Scientist: This site mixes exposed greasy and aromatic side chains with charged ones, mostly on loops. How does a binder cover the former while satisfying the latter? The target is a SiaC family regulatory phosphoprotein domain-containing protein from Cytophagales, possibly just one domain of it.

Target sequence: MEDLTIAGSRDIYFSPSVNLKAATGVCSISGESYLEEPYEFYKKIATWFTDYIKQGGKSIVLDLKLSYFNTSSSRAILETLRVLKDIHHSGNEVIINWYYPNPDDDEILMEGEDFQEECGIPINMIEYELQDSES

Starting minibinder: NPPYYSEEELAEMMREKLEIMLENLEKENKSEETKRHIEVLKEILSQPLTRREMAKIVDRNGITPKMIDTYANQ

In silico complex, binder last:
Amino acid sequence: MEDLTIAGSRDIYFSPSVNLKAATGVCSISGESYLEEPYEFYKKIATWFTDYIKQGGKSIVLDLKLSYFNTSSSRAILETLRVLKDIHHSGNEVIINWYYPNPDDDEILMEGEDFQEECGIPINMIEYELQDSES
Amino acid sequence: NPPYYSEEELAEMMREKLEIMLENLEKENKSEETKRHIEVLKEILSQPLTRREMAKIVDRNGITPKMIDTYANQ
């Protein structure tokens, strides 16, 4: 089974960077998600997860570090998380880590908490500090 | 293909797309929705906004990336 690697783009529309590693099940999605066709983008990711399990994968760790995502990306992310919930309930280990910037900006944290409630699987909320890129 | 644009370059690229969209919307028969989108674009373009700030405003007002590309690629 091959890794899924998508280099993030920084045009006026953003695709996040994606690294799904078949050897370990250690996966990441990071950057900004502002896409014309977010359903198709995230469906590739969800399909990779189901194929990984079908081919003998037992454990998935997904790190999500999104600094911005639009409304249609939010819906597509939720559907992907629901696929992971189903994988977990089928007897596989699934760990989802949601990274949010500094404690004074609650928007990304609150989105992660909403995803946890809506998808039905625990999500670890992990704070990180924004450096001087905000200035 | 450069893999990386500065924030200033990204803002300029977004502004150019929105300017083309505005120009094309003003040529259409104006539904109330088209009039609302025109006003949003004018408000955005009157300010020195970042690309992310512009993206947030268009998203909140129902202007999708697909709509922008539809109107800016004419």

Colleague: Every structure and outcome here is a prediction, with no binding measurements behind it. The binder's first helix lies against the target's loop from R10 to F14. Its third helix reaches target E32, Y34, Y68, N70 and T71, and its fourth meets target Y13 and Y34 through E37.

Scientist: I need a binder at least as good as the start. Does Y5F with K66F clear that bar?

Colleague: Yes, it is predicted to match it. Binder position 5, in the N-terminal tail, only grazes target R10 with either ring. In the fourth helix, F66 gives up the lysine's salt bridge to target E37, which suggests that bridge is dispensable here. The starting design stays.

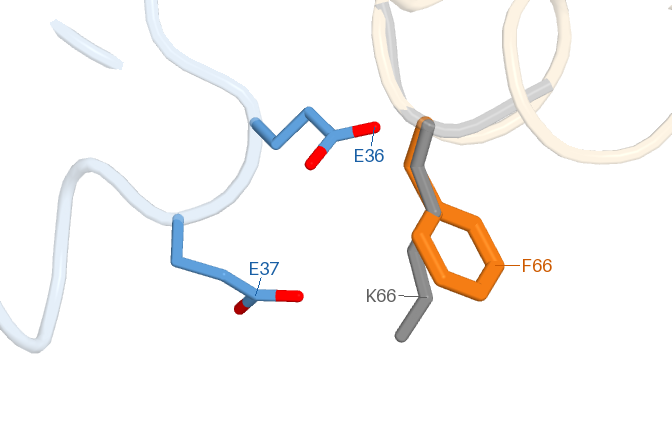
K66F near target E36 and E37, with the old side chain gray, the new one orange and target residues blue. These views use one predicted model apiece and draw its polar contacts as dashes; the text counts only contacts that most of the models share.

Scientist: Would P65D make the binder hold on more firmly?

Colleague: No, less firmly, in a prediction that yields no reliable pose. Binder P65, in the fourth helix, nestles against target Y13, Y34, L35 and E36, and its backbone hydrogen-bonds to Y13. Aspartate probably suits this partly greasy, partly acidic niche poorly.

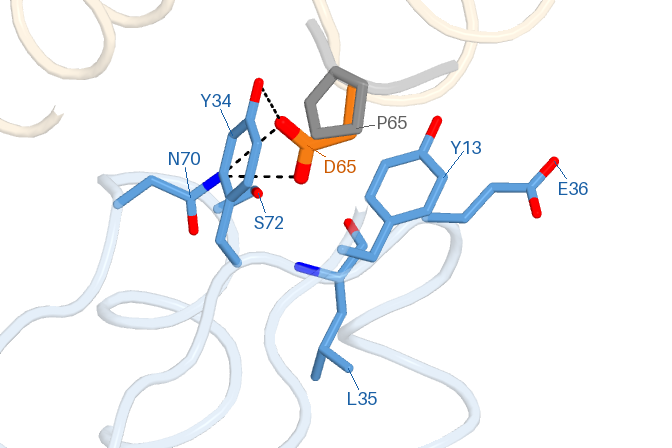
P65D among target Y13, Y34, L35 and E36.

Scientist: What follows from M14V with R51F?

Colleague: Decline, as predicted, with the placement uncertain. Binder M14 rests on target I12, while R51, in the third helix, lies against target I12 and F14 and pairs with E32. Valine has less reach and phenylalanine has no charge, so either could be responsible.

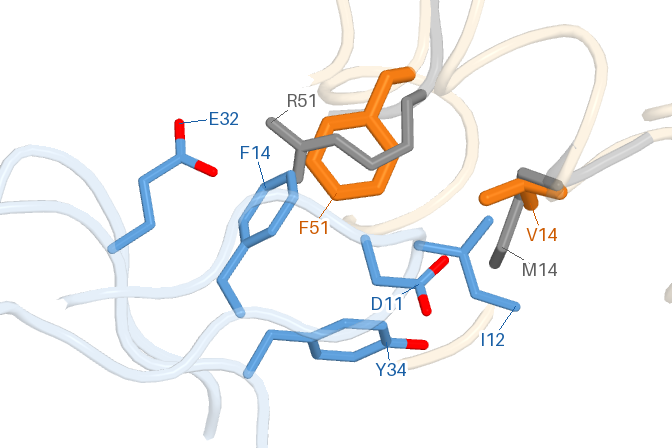
M14V and R51F near target I12, F14 and E32, with the variant laid onto the earlier pose.

Scientist: Is binding impaired by D59A with P65D?

Colleague: Yes, predicted binding is impaired, and no trustworthy pose emerges. Binder D59, in the third helix, sits against target N70 and T71 and hydrogen-bonds to T71, which alanine's side chain cannot do. But P65D is harmful alone, so alanine's share is unknown.

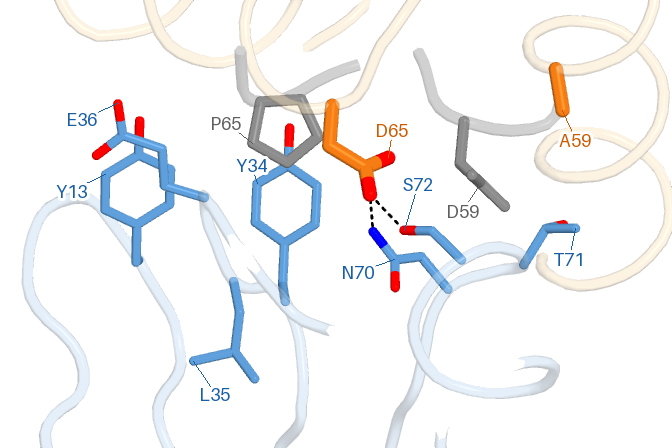
D59A and P65D near target Y13, Y34, N70 and T71.

Scientist: Estimate whether R52E improves, impairs or maintains binding.

Colleague: It likely impairs it, and the model finds no dependable pose. Binder R52, in the third helix, forms a salt bridge with target E32 and leans on Y68. Glutamate presumably turns that attraction into repulsion.

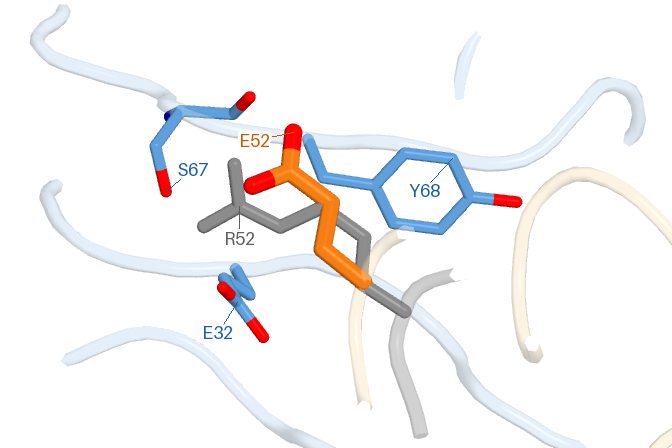
R52E beside target E32, S67 and Y68.

Scientist: Does L10I with R52L at least equal the best design so far?

Colleague: Yes, it is predicted to surpass it. In the first helix, I10 keeps contact with target D11 but lets go of R10 and F14. Binder L52 gives up the E32 bridge yet stays on target Y68, and binder K56 gains a bridge to target D106. Leucine may suit that aromatic surface, though neither change can take sole credit. Both carry forward.

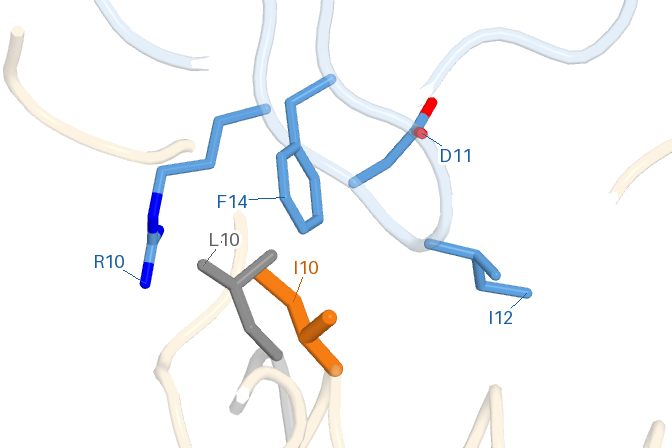
L10I beside target R10, D11, I12 and F14.

Scientist: Would the grip be firmer with D59G?

Colleague: No, it is predicted to be far weaker, with no convincing pose. Binder D59 hydrogen-bonds to both the side chain and backbone of target T71. Glycine removes that anchor and may also loosen the binder's helix.

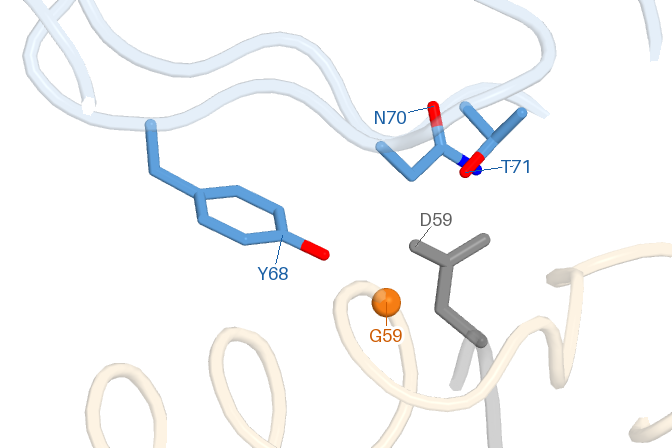
D59G near target Y68, N70 and T71.

Scientist: Give me a verdict on the next trial, E7D.

Colleague: Improvement, and a large predicted one. Either acid at this first-helix position forms a salt bridge with target R10, but with aspartate, binder P3 and Y5 gain backbone hydrogen bonds to that arginine. The shorter side chain may hold R10 where the tail can pair with it. This becomes the best design so far.

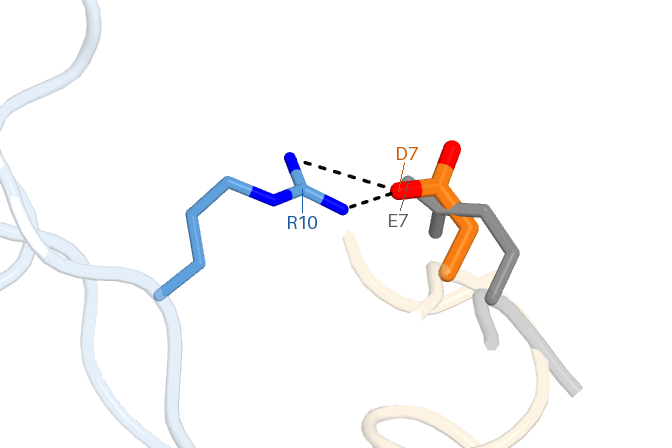
E7D beside target R10.

Scientist: Does A55M impair binding?

Colleague: Yes, according to the prediction. Binder A55, in the third helix, sits against target Y34, and methionine extends to F14 and Y68 as well. However, binder I10 and M13 lose target I12, and binder L52 loses target F14. The added bulk seems to displace its neighbours.

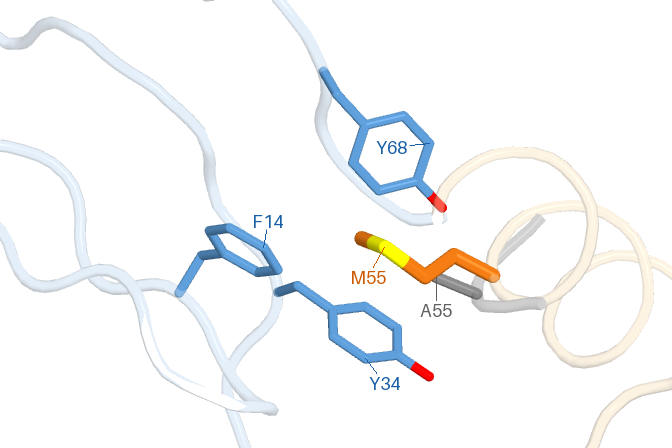
A55M among target F14, Y34 and Y68.

Scientist: What is your estimate for Y4D with K66Y?

Colleague: They likely impair binding. Binder Y4 lies against target R10, whereas aspartate hardly reaches it despite the opposite charge, and binder P3 loses its backbone bond there. Y66 also forfeits the bridge to target E37. Losing that bridge was tolerated earlier, so I suspect the tail, though the changes aren't separated.

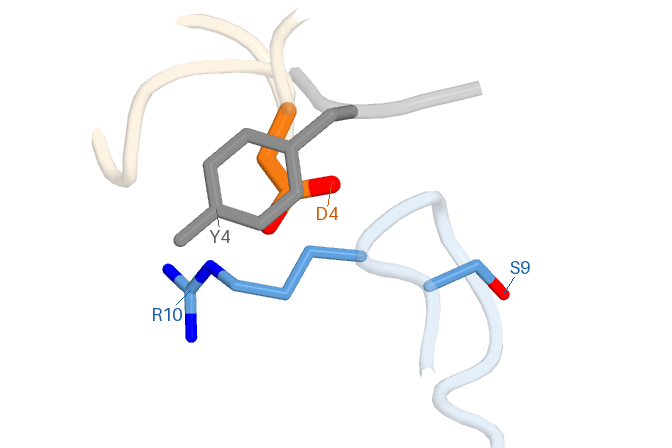
Y4D near target S9 and R10.

Scientist: Does R51S with D59S keep up with the best design so far?

Colleague: No, it is predicted to fall far short, without a credible pose. Binder R51 sits close to the like-charged target R10, but it also covers F14 and pairs with E32. Serine can replace neither role, and at binder position 59 it may be too short for target T71. Either loss could dominate.

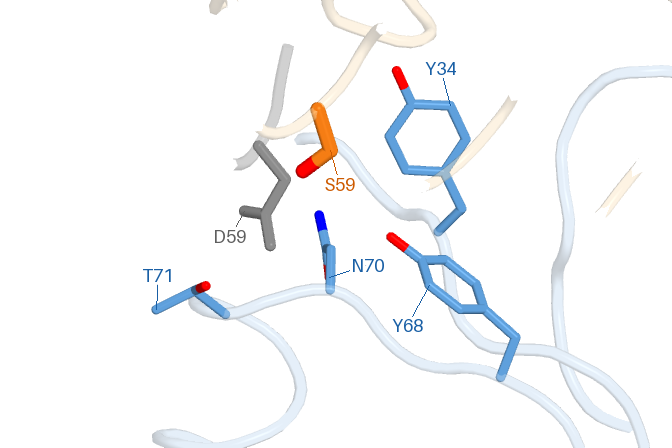
D59S near target Y34, Y68, N70 and T71.

Scientist: Would P65F hold the target more firmly?

Colleague: No, much less firmly in the model. Phenylalanine touches the same target residues as proline but loses the backbone hydrogen bond to Y13. Binder D59 also stops resting on target T71, binder K66 loses its bridge to E37, and binder D69 no longer lies against Y13. The ring is probably too big for this niche.

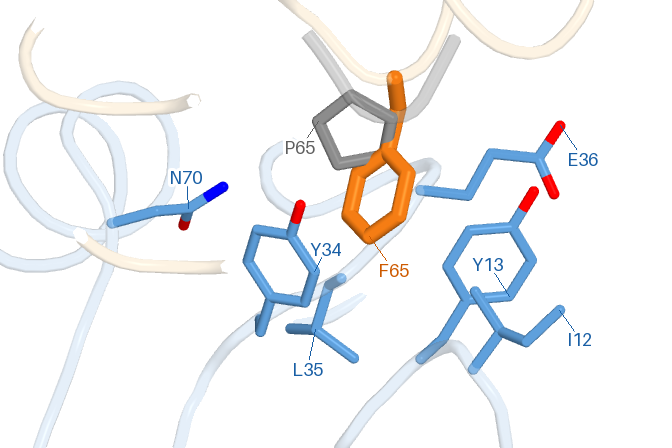
P65F among target Y13, Y34, L35 and E36.

Scientist: What is the effect of D69F?

Colleague: None, to judge by the prediction. Binder D69, in the fourth helix, hydrogen-bonds to target Y13 but sits near the like-charged E36. Phenylalanine stays against E36 and removes that repulsion, while the bonds to Y13 from binder positions 69 and 65 both disappear. Gain and loss may cancel, and the change isn't kept.

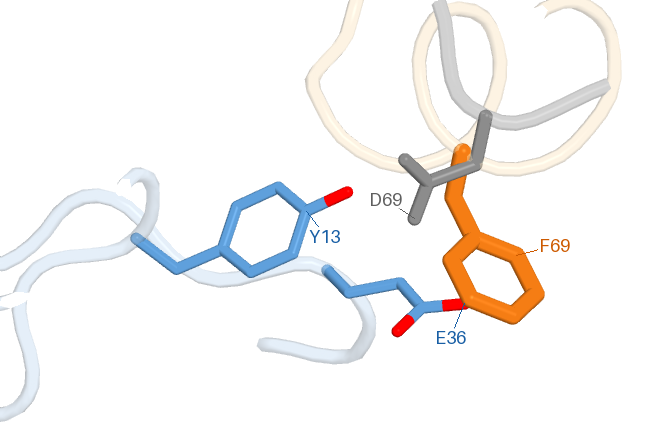
D69F beside target Y13 and E36.

Scientist: Is binding impaired by D69S?

Colleague: Not at all; it's predicted to be enhanced. Serine hydrogen-bonds to target Y13 and E36, and binder K66 now also rests against target E37. A small neutral hydroxyl apparently removes the repulsion while preserving polar contact. This is now the best design so far.

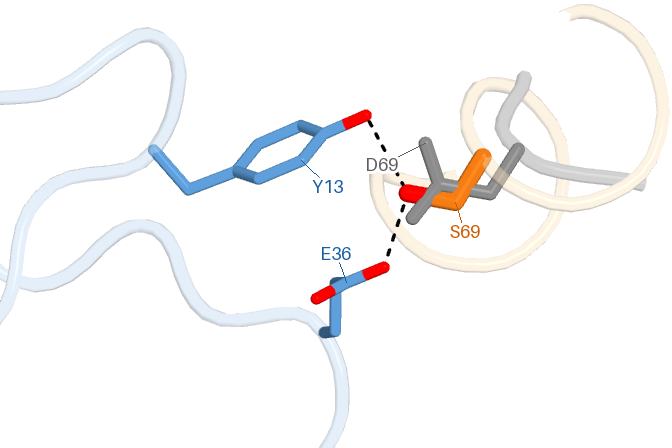
D69S beside target Y13 and E36.

Scientist: How would you estimate L52R with S69E?

Colleague: They likely impair binding. Binder R52 regains target E32 and hydrogen-bonds to S67, but leaves F14. Binder E69 keeps a bond to target Y13 while putting negative charge back beside E36, a plausible cost. The tail also loses contacts with target A7, R10 and D11, which these local changes don't readily explain.

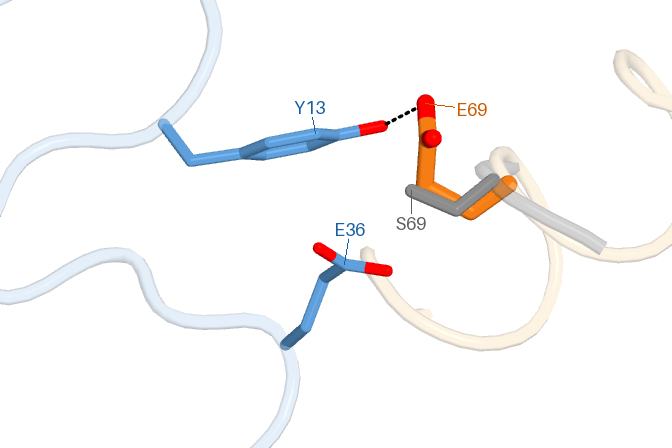
S69E beside target Y13 and E36.

Scientist: Does P2S with L52R match the best design so far?

Colleague: No, the prediction puts it far below. In the tail, P2 lies against target A7 and S9, whereas serine merely brushes S9, and binder P3 and Y5 lose their backbone pairing with target R10. Binder R52 again trades target F14 for E32. The restored bridge doesn't rescue the pair, but the blame can't be divided.

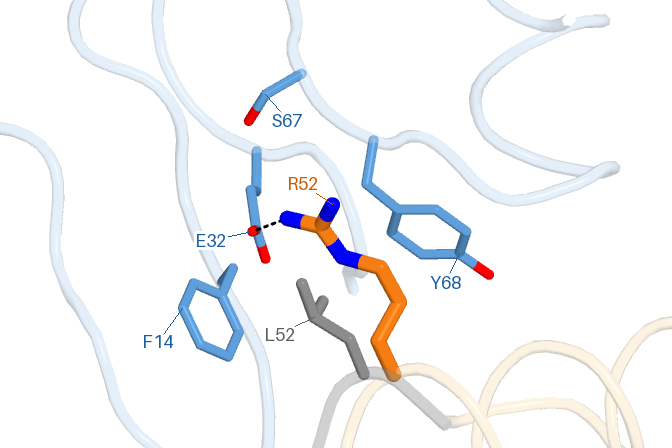
L52R among target F14, E32, S67 and Y68.

Scientist: Would Y4W with Y5R give a firmer hold?

Colleague: No, a weaker one is expected. Binder W4 only skims target R10. Binder R5 keeps some hydrogen bonding to R10 but loses the backbone pairing and the contact with target D11, and binder P2 and P3 slip too. The tyrosines seem to seat the tail better, although either change could be responsible.

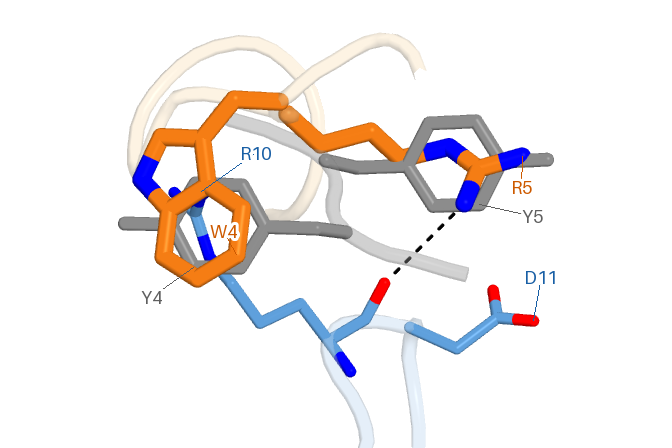
Y4W and Y5R near target R10 and D11.

Scientist: A verdict on P2N?

Colleague: Decline, in the model. Asparagine finds no lasting contact where proline touched target A7 and S9. Binder P3 leaves target D11, and both P3 and Y5 lose their backbone pairing with R10. This lone change suggests that proline's rigid ring helps hold the whole tail in place.

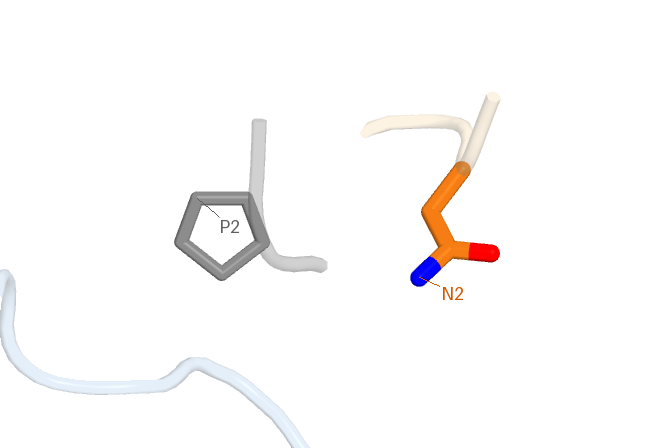
P2N, with the old binder laid onto the new pose and no target residue close enough to draw.

Scientist: Is binding impaired by A55K with I68V?

Colleague: Yes, by prediction. Binder K55 reaches target F14 and bonds to the backbone of I12, but binder M14 loses I12, and binder P65 loses its bond to target Y13 and its contact with E36. Binder position 68, in the fourth helix, is marginal to the interface with either side chain. Crowding at 55 would echo the methionine result, though valine may contribute.

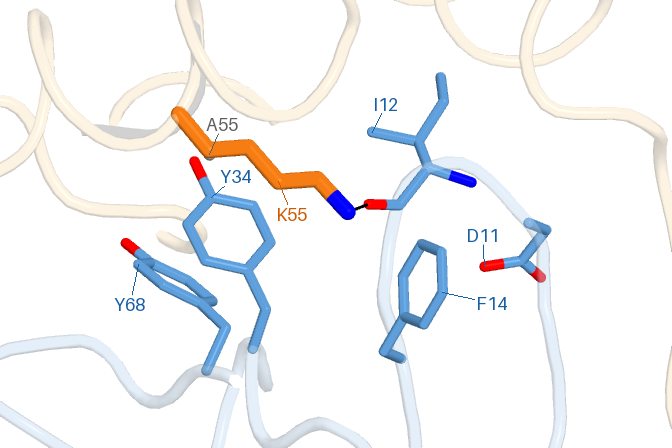
A55K among target I12, F14, Y34 and Y68.

Scientist: Which design comes out best overall?

Colleague: The one carrying E7D, L10I, R52L and D69S. It is predicted to bind far better than the start, with a confidently modelled interface.

Final sequence: NPPYYSDEEIAEMMREKLEIMLENLEKENKSEETKRHIEVLKEILSQPLTRLEMAKIVDRNGITPKMISTYANQ

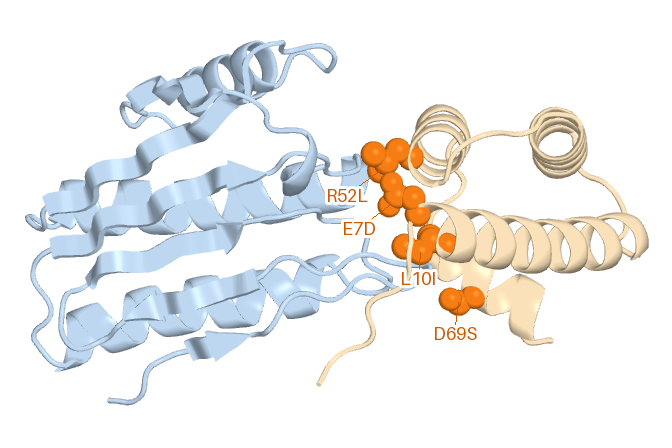
The final complex, with the target pale blue, the binder pale orange and side chains that differ from the start as orange spheres.

Scientist: So what does this target want from a binder?

Colleague: The predictions favor a short acid at binder position 7 for target R10, with the tail's P2, P3, Y4 and Y5 laid along the same loop. They favor greasy side chains at binder positions 10, 13 and 14 around target I12, and leucine at 52, adopted together with I10, against target F14 and Y68. Binder R51 pairs with target E32, and binder D59 appears to be a key anchor on target T71. Compact residues suit the tight spots: alanine at 55, proline at 65, and serine at 69 to hydrogen-bond with target Y13 and E36.

They disfavor bulk at 55 or 65, acids facing target E32 or E36, stripping the side chain from 59, and changes that unseat the tail. An extra contact or salt bridge seems worth little if its neighbours lose their hold.